User: The target is a YncE family protein from Mycobacteriales.
Target sequence: MIEAETLTVTDTIAAGRSPHDVAVDPSTRTAFVPNADDGTVSVIDLETLTVTDTLRVGKQPYGATVDPNNHTAYVVNVADDSVSVIER
Starting nanobody, numbered sequentially: QVQLQESGGGLVQPGGSLRLSCIASGRGINILIMGWFRQVPGKERTFVSGITWSGGDPYYVNSVKGRFTISRDRAKNTVYLQMNSLKPEDTAVYYCAALLYDEHGPYWGQGTQVTVSS

All structures and outcomes here are computed, with nothing measured in the lab.

What do A98L and L99D do together in the binder's CDR3?

Advisor: They are predicted to destabilize the complex severely. Ala98 only grazes the target's Leu49, while Leu99 rests against the target's Ile44. The variant has no reliably placed complex, so its contacts are unknown. Extra bulk at 98 or a charge beside isoleucine could be responsible, and this round cannot separate them. The starting design remains the incumbent.

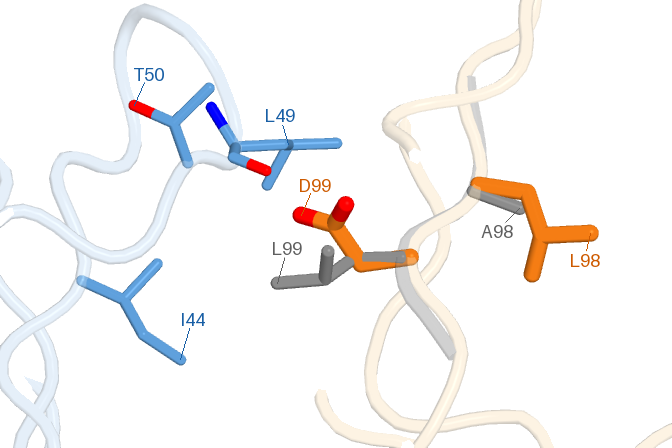
A98L and L99D are laid onto the earlier pose near the target's Ile44, Leu49 and Thr50, with old side chains gray, new ones orange and target residues blue. The close-ups each come from a single predicted structure, whose polar contacts are dashed; the text follows the consensus of the predictions, so the two can differ.

User: What about L99Y alone?

Advisor: It comes out far behind in the prediction and is dropped. Leucine's contact with the target's Ile44 gives way to a model too uncertain to read. Tyrosine is larger, flatter and has a polar tip, so the site may prefer a compact aliphatic side chain.

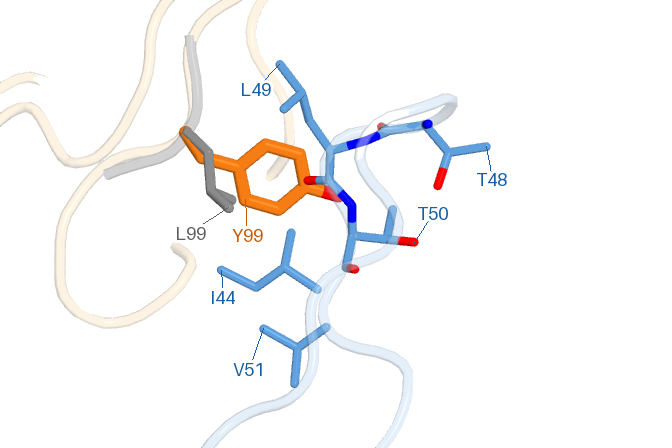
L99Y is overlaid on the earlier pose beside the target's Ile44, Leu49 and Val51.

User: How does D57W fare in CDR2?

Advisor: It is expected to hurt, so Asp57 stays. The aspartate lightly brushes the target's His20 and Val22, and with tryptophan the binder has no dependable placement. The large ring may be hard to accommodate, though there are no contacts to confirm that.

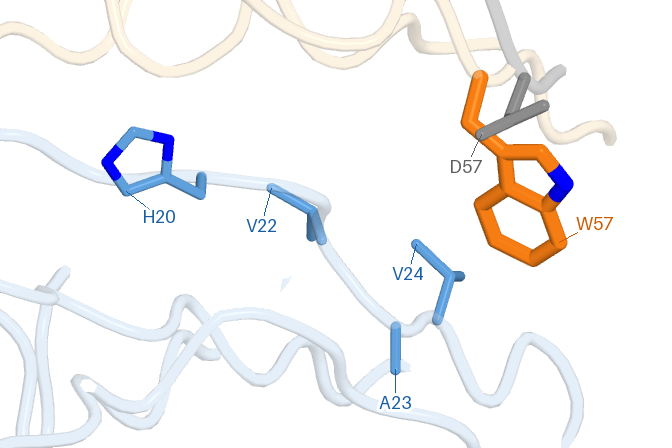
D57W is shown with the target's His20, Val22 and Val24.

User: And the neighboring change, P58T?

Advisor: This one is predicted to stabilize the complex, and it becomes the incumbent. Neither proline nor threonine touches the target consistently, but the backbone of the binder's Tyr60 gains a hydrogen bond to the target's Arg29. Proline restricts backbone shape, so removing it may let this stretch of CDR2 settle differently.

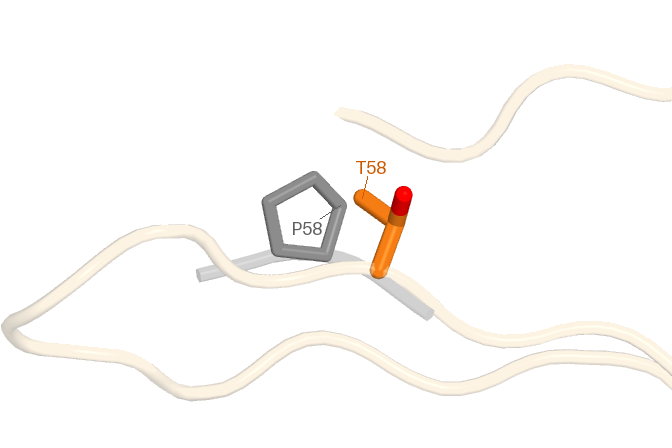
P58T is shown with no target residue close enough to draw.

User: What happens with L32N in CDR1?

Advisor: It is expected to hurt badly and is discarded. Leu32 nestles against the target's Val22 and Val33, whereas the asparagine variant cannot be positioned with confidence. Valine side chains offer an amide no hydrogen-bonding partner, so the likely cost is the loss of a well-matched hydrophobic contact.

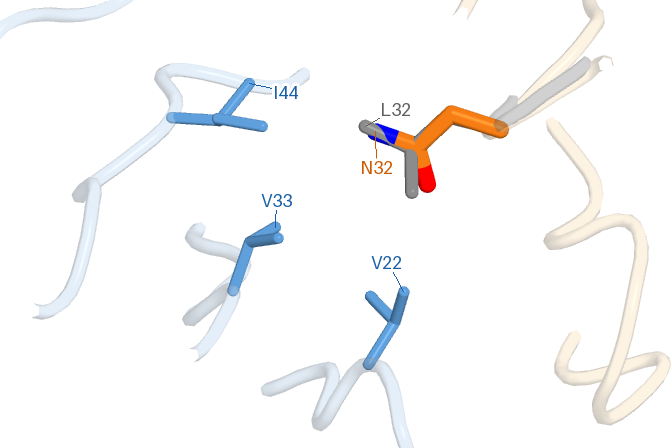
L32N is superimposed on the earlier pose near the target's Val22, Val33 and Ile44.

User: How about Y59W in CDR2?

Advisor: It comes out ahead in the prediction and is carried forward. In the incumbent, Tyr59 lies against the target's Pro26 and Leu46. Tryptophan keeps both, reaches the target's Val24 and forms a hydrogen bond to the Leu46 backbone. Its broad ring and NH donor seem to suit a nonpolar patch with accessible backbone. The binder's framework Phe37 also picks up the target's Thr48, while the binder's Phe47 and Tyr60 let go of the target's Arg29.

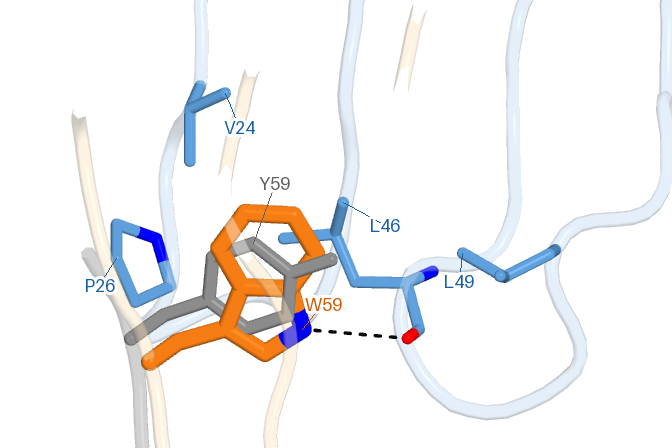
Y59W appears with the target's Val24, Pro26 and Leu46.

User: What do S54N in CDR2 and D102G in CDR3 do?

Advisor: Together they are expected to help, and both join the incumbent. Ser54 now only skims the target's Asp21, while the longer asparagine sits against it and forms a hydrogen bond. Position 102 makes no lasting contact either way, but CDR3 swaps partners. The binder's Glu103 leaves the target's Ser42 and Val51, and the binder's His104 meets Val51, adding a backbone-to-backbone hydrogen bond. Glycine's flexibility may permit this, although neither change can be credited alone.

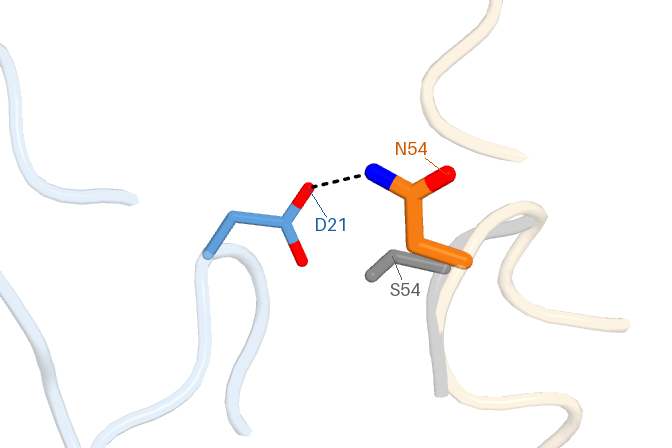
S54N is shown beside the target's Asp21.

User: What about D57E with Y101I in CDR3?

Advisor: The pair is predicted to destabilize the complex and is not kept. Glu57 touches the target's Val24, just as Asp57 does in the incumbent. Tyr101, however, has a hydrogen bond to the target's Asp21, and isoleucine, lacking a polar side chain, makes no consistent contact. That loss is the likelier cause, though the changes are not isolated here.

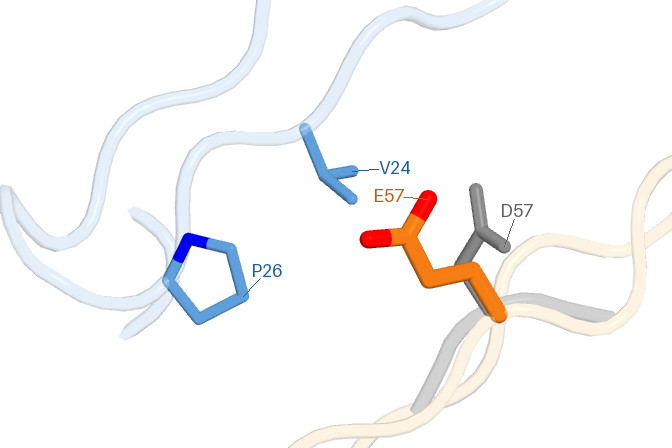
D57E is shown near the target's Val24 and Pro26.

User: And W59Y combined with H104L in CDR3?

Advisor: This combination falls behind in the prediction, leaving the incumbent in place. Tyr59 retains the target's Leu46 but loses its backbone hydrogen bond and the contact with the target's Pro26. Leu104 preserves both of histidine's interactions with the target's Val51, and the binder's Leu99 gains the target's Leu49. Given the earlier result for Y59W, position 59 is the main suspect.

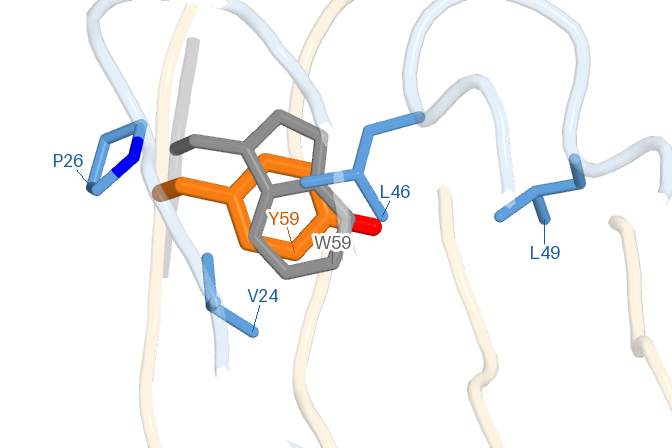
W59Y is drawn with the target's Val24, Pro26 and Leu46.

User: What does I33Y do in CDR1?

Advisor: It is predicted to destabilize the complex greatly, so Ile33 stays. Isoleucine fits against the target's Ile44 and Leu49. Tyrosine keeps Leu49 but trades Ile44 for the target's Leu46, forming a hydrogen bond to that backbone, and the whole binder shifts. The binder's Trp59 loses its own bond to Leu46, while the binder's Leu32 and Thr52 slip off the target's Val33 and Val22, respectively. The ring seems too large for the original fit, and the new contacts apparently cannot compensate.

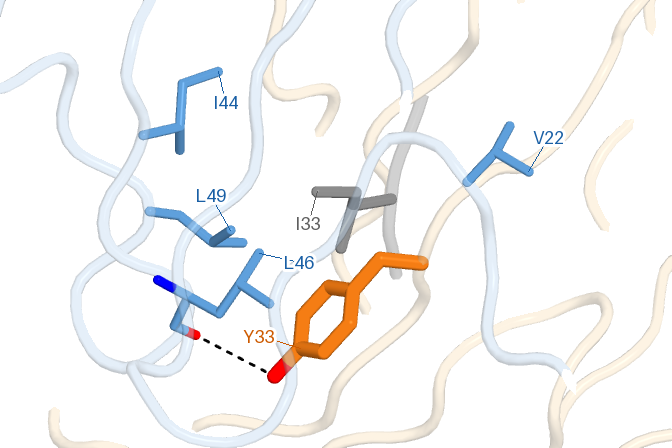
I33Y is shown among the target's Ile44, Leu46 and Leu49.

User: How do N54L and the CDR3 change P106A fare?

Advisor: They are expected to hurt, and neither is retained. Leu54 still touches the target's Asp21 but cannot make asparagine's hydrogen bond. Ala106 keeps proline's contact with the target's Leu49 and adds a backbone-to-backbone hydrogen bond there, while the binder's Trp59 loses its bond to the target's Leu46. A greasy side chain beside a carboxylate may be costly, but so may losing proline's rigidity.

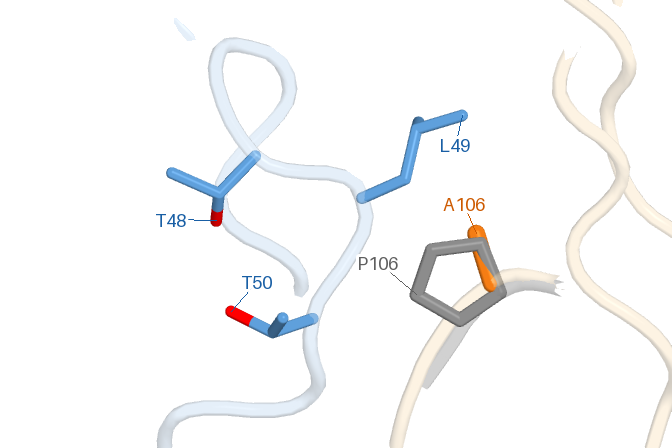
P106A is shown alongside the target's Thr48, Leu49 and Thr50.

User: What about N54K with Y101R?

Advisor: The prediction puts this pair ahead, making it the new incumbent. Lys54 stays against the target's Asp21 without asparagine's hydrogen bond. Arg101 gives up tyrosine's bond to Asp21 and instead forms hydrogen bonds to the target's Asn35 and the backbone of its Pro34. The binder's Ile33 also gains the target's Val22. Arginine's reach and donor groups may help, as may positive charge near an acidic target, but the contributions cannot be separated.

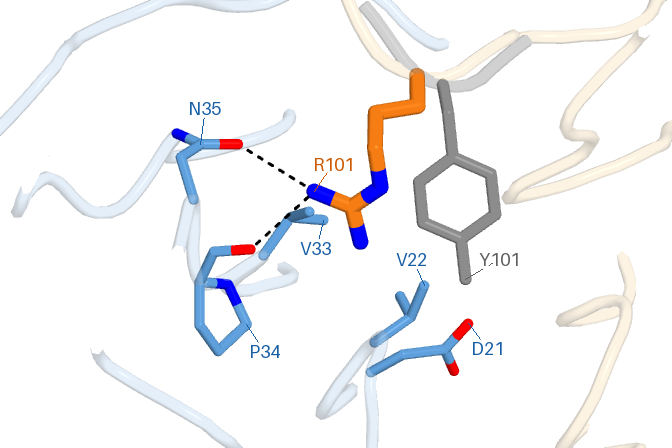
Y101R is shown with the target's Asp21, Pro34 and Asn35.

User: What if K54S and W59Y restore the starting residues at those positions?

Advisor: That is predicted to destabilize the complex, so Lys54 and Trp59 remain. Serine scarcely reaches the target's Asp21, which lysine contacts. Tyrosine still touches the target's Leu46 but gives up the backbone hydrogen bond, along with the target's Val24 and Pro26. The binder's Tyr60 regains its backbone bond to the target's Arg29, which is apparently not enough. Either reversal could contribute.

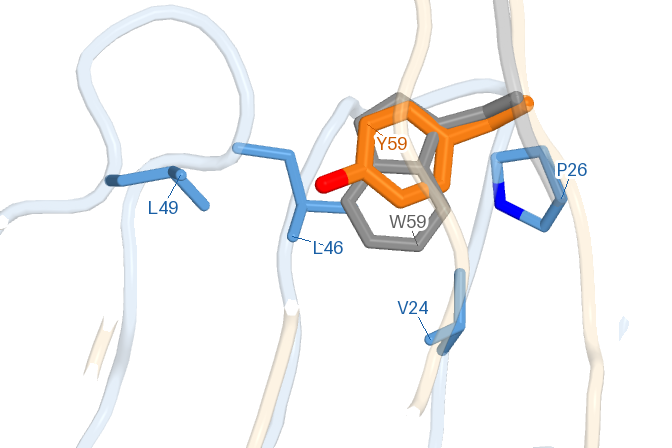
W59Y is pictured near the target's Val24, Pro26 and Leu46.

User: How does I33Y do on this incumbent?

Advisor: Again it lands far behind in the prediction and is rejected. Ile33 touches the target's Val22, Ile44 and Leu49, and tyrosine exchanges them for the target's Leu46. The binder moves, breaking the hydrogen bonds from its Trp59 to Leu46 and from its Arg101 to the target's Asn35. The same response in both backgrounds suggests a real size limit at position 33.

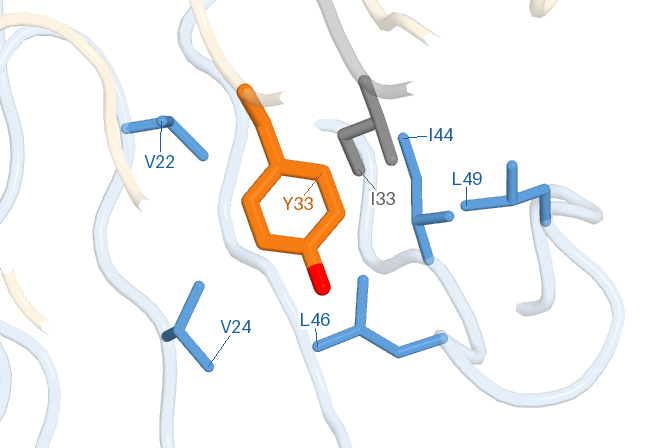
I33Y is drawn with the target's Val22, Ile44, Leu46 and Leu49.

User: And W59V?

Advisor: It is expected to hurt, and tryptophan stays. Valine keeps the target's Pro26 and Leu46 and adds its Arg29, but loses Val24 and the hydrogen bond to the Leu46 backbone. The binder's Ile33 and Phe47 now touch Leu46, and its Tyr60 bonds to Arg29. Despite these additions, a small hydrophobic side chain seems unable to replace tryptophan's breadth and donor group.

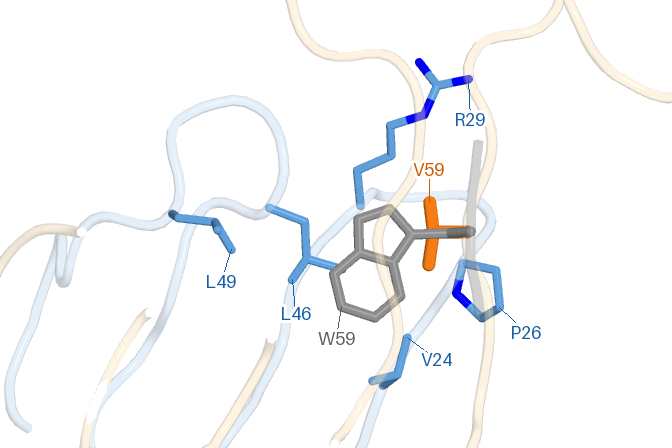
W59V is shown with the target's Val24, Pro26, Arg29 and Leu46.

User: What does K54R do?

Advisor: It comes out about level in the prediction, so the incumbent keeps lysine. Both side chains lie against the target's Asp21, and arginine adds a salt bridge. The contacts do not explain why this brings no gain, though salt bridges often do little more than repay the cost of shedding water.

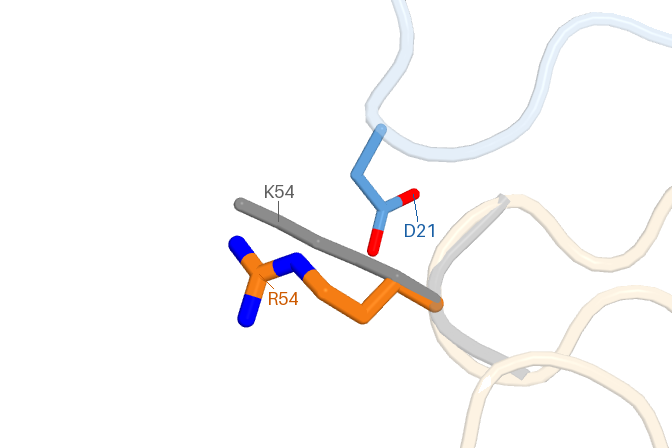
K54R is shown next to the target's Asp21.

User: How about L32F?

Advisor: A large destabilization of the complex is predicted, and Leu32 is retained. Phenylalanine touches the target's Val22 and Val33 just as leucine does, but the binder's Arg101 loses its hydrogen bond to the target's Asn35. That hardly explains so large a drop. Together with L32N, it suggests that this position needs leucine's shape as well as its hydrophobicity.

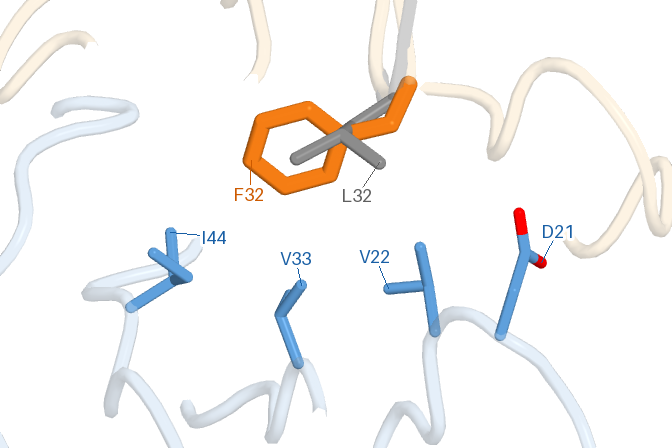
L32F appears among the target's Val22, Val33 and Ile44.

User: What about D57E by itself?

Advisor: It is expected to make no real difference and is not adopted. Aspartate and glutamate both touch the target's Val24 and carry the same charge. This points further toward Y101I as the problem in the earlier pairing, although the background has changed since then.

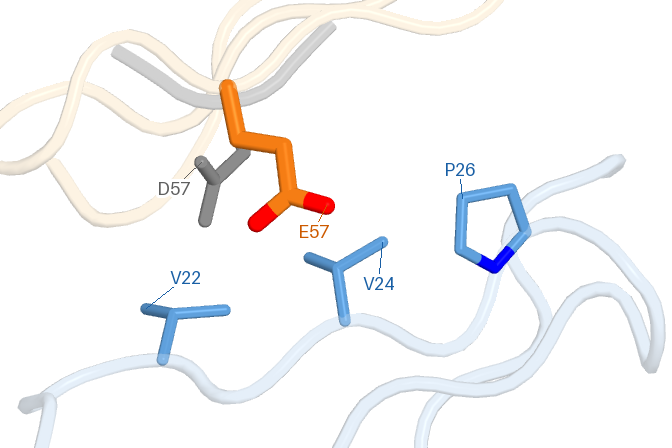
D57E is drawn with the target's Val22, Val24 and Pro26.

User: And T52V in CDR2 together with L99Y?

Advisor: They are expected to hurt severely, so the incumbent stands. Thr52 sits against the target's Val22 and Leu99 against its Ile44, but the variant yields no trustworthy arrangement. L99Y alone was already predicted to be very damaging, so this round says little about valine at 52.

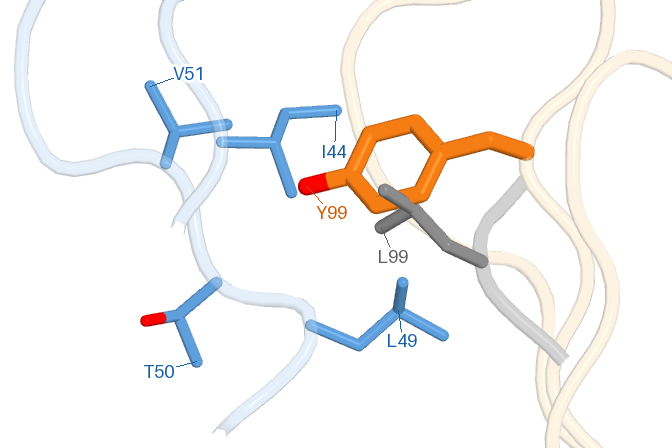
L99Y is shown with the target's Ile44, Leu49 and Val51.

User: Which design is best overall?

Advisor: It is the incumbent carrying S54K, P58T, Y59W, Y101R and D102G. It comes out far ahead of the start in the prediction, with a confidently modelled interface.

Final sequence: QVQLQESGGGLVQPGGSLRLSCIASGRGINILIMGWFRQVPGKERTFVSGITWKGGDTWYVNSVKGRFTISRDRAKNTVYLQMNSLKPEDTAVYYCAALLRGEHGPYWGQGTQVTVSS

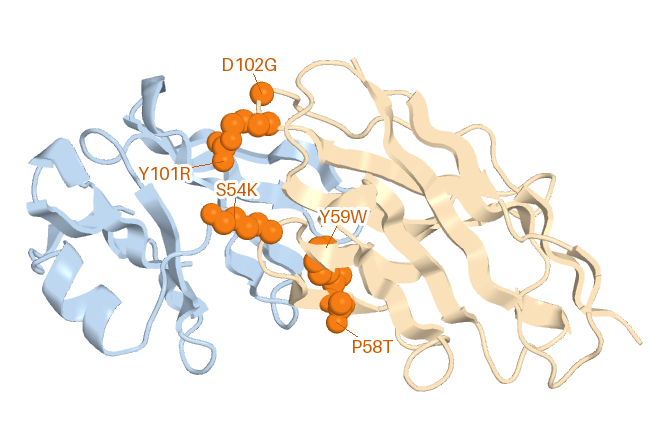
The whole final complex shows the target in pale blue and the binder in pale orange, with side chains that differ from the start as orange spheres.

User: What does this target want from a binder?

Advisor: The predictions favor compact aliphatic side chains at the center of the interface. The binder's Leu32, Ile33 and Leu99 cover the target's Val22, Val33, Ile44 and Leu49, with the binder's Phe37, Thr52 and Pro106 adding contacts around them. Binder position 59 is the place for a large ring, where tryptophan spans the target's Val24, Pro26 and Leu46 and bonds to the Leu46 backbone.

Around that core, they favor polar groups with reach, though the evidence comes largely from paired changes. On the binder, that means lysine or arginine at 54 beside the target's Asp21, and arginine at 101 toward the target's Pro34 and Asn35. The binder's His104 pairs its backbone with the target's Val51, a contact leucine also makes. Threonine is preferred to proline at binder position 58, and glycine at 102 is part of a favorable pair, although neither holds the target directly.

The predictions argue against aromatic rings at binder positions 32, 33 and 99, asparagine at 32, tryptophan at 57 and smaller side chains at 59. An added hydrogen bond or salt bridge is not enough in itself, especially if the change disturbs the fit of the hydrophobic core.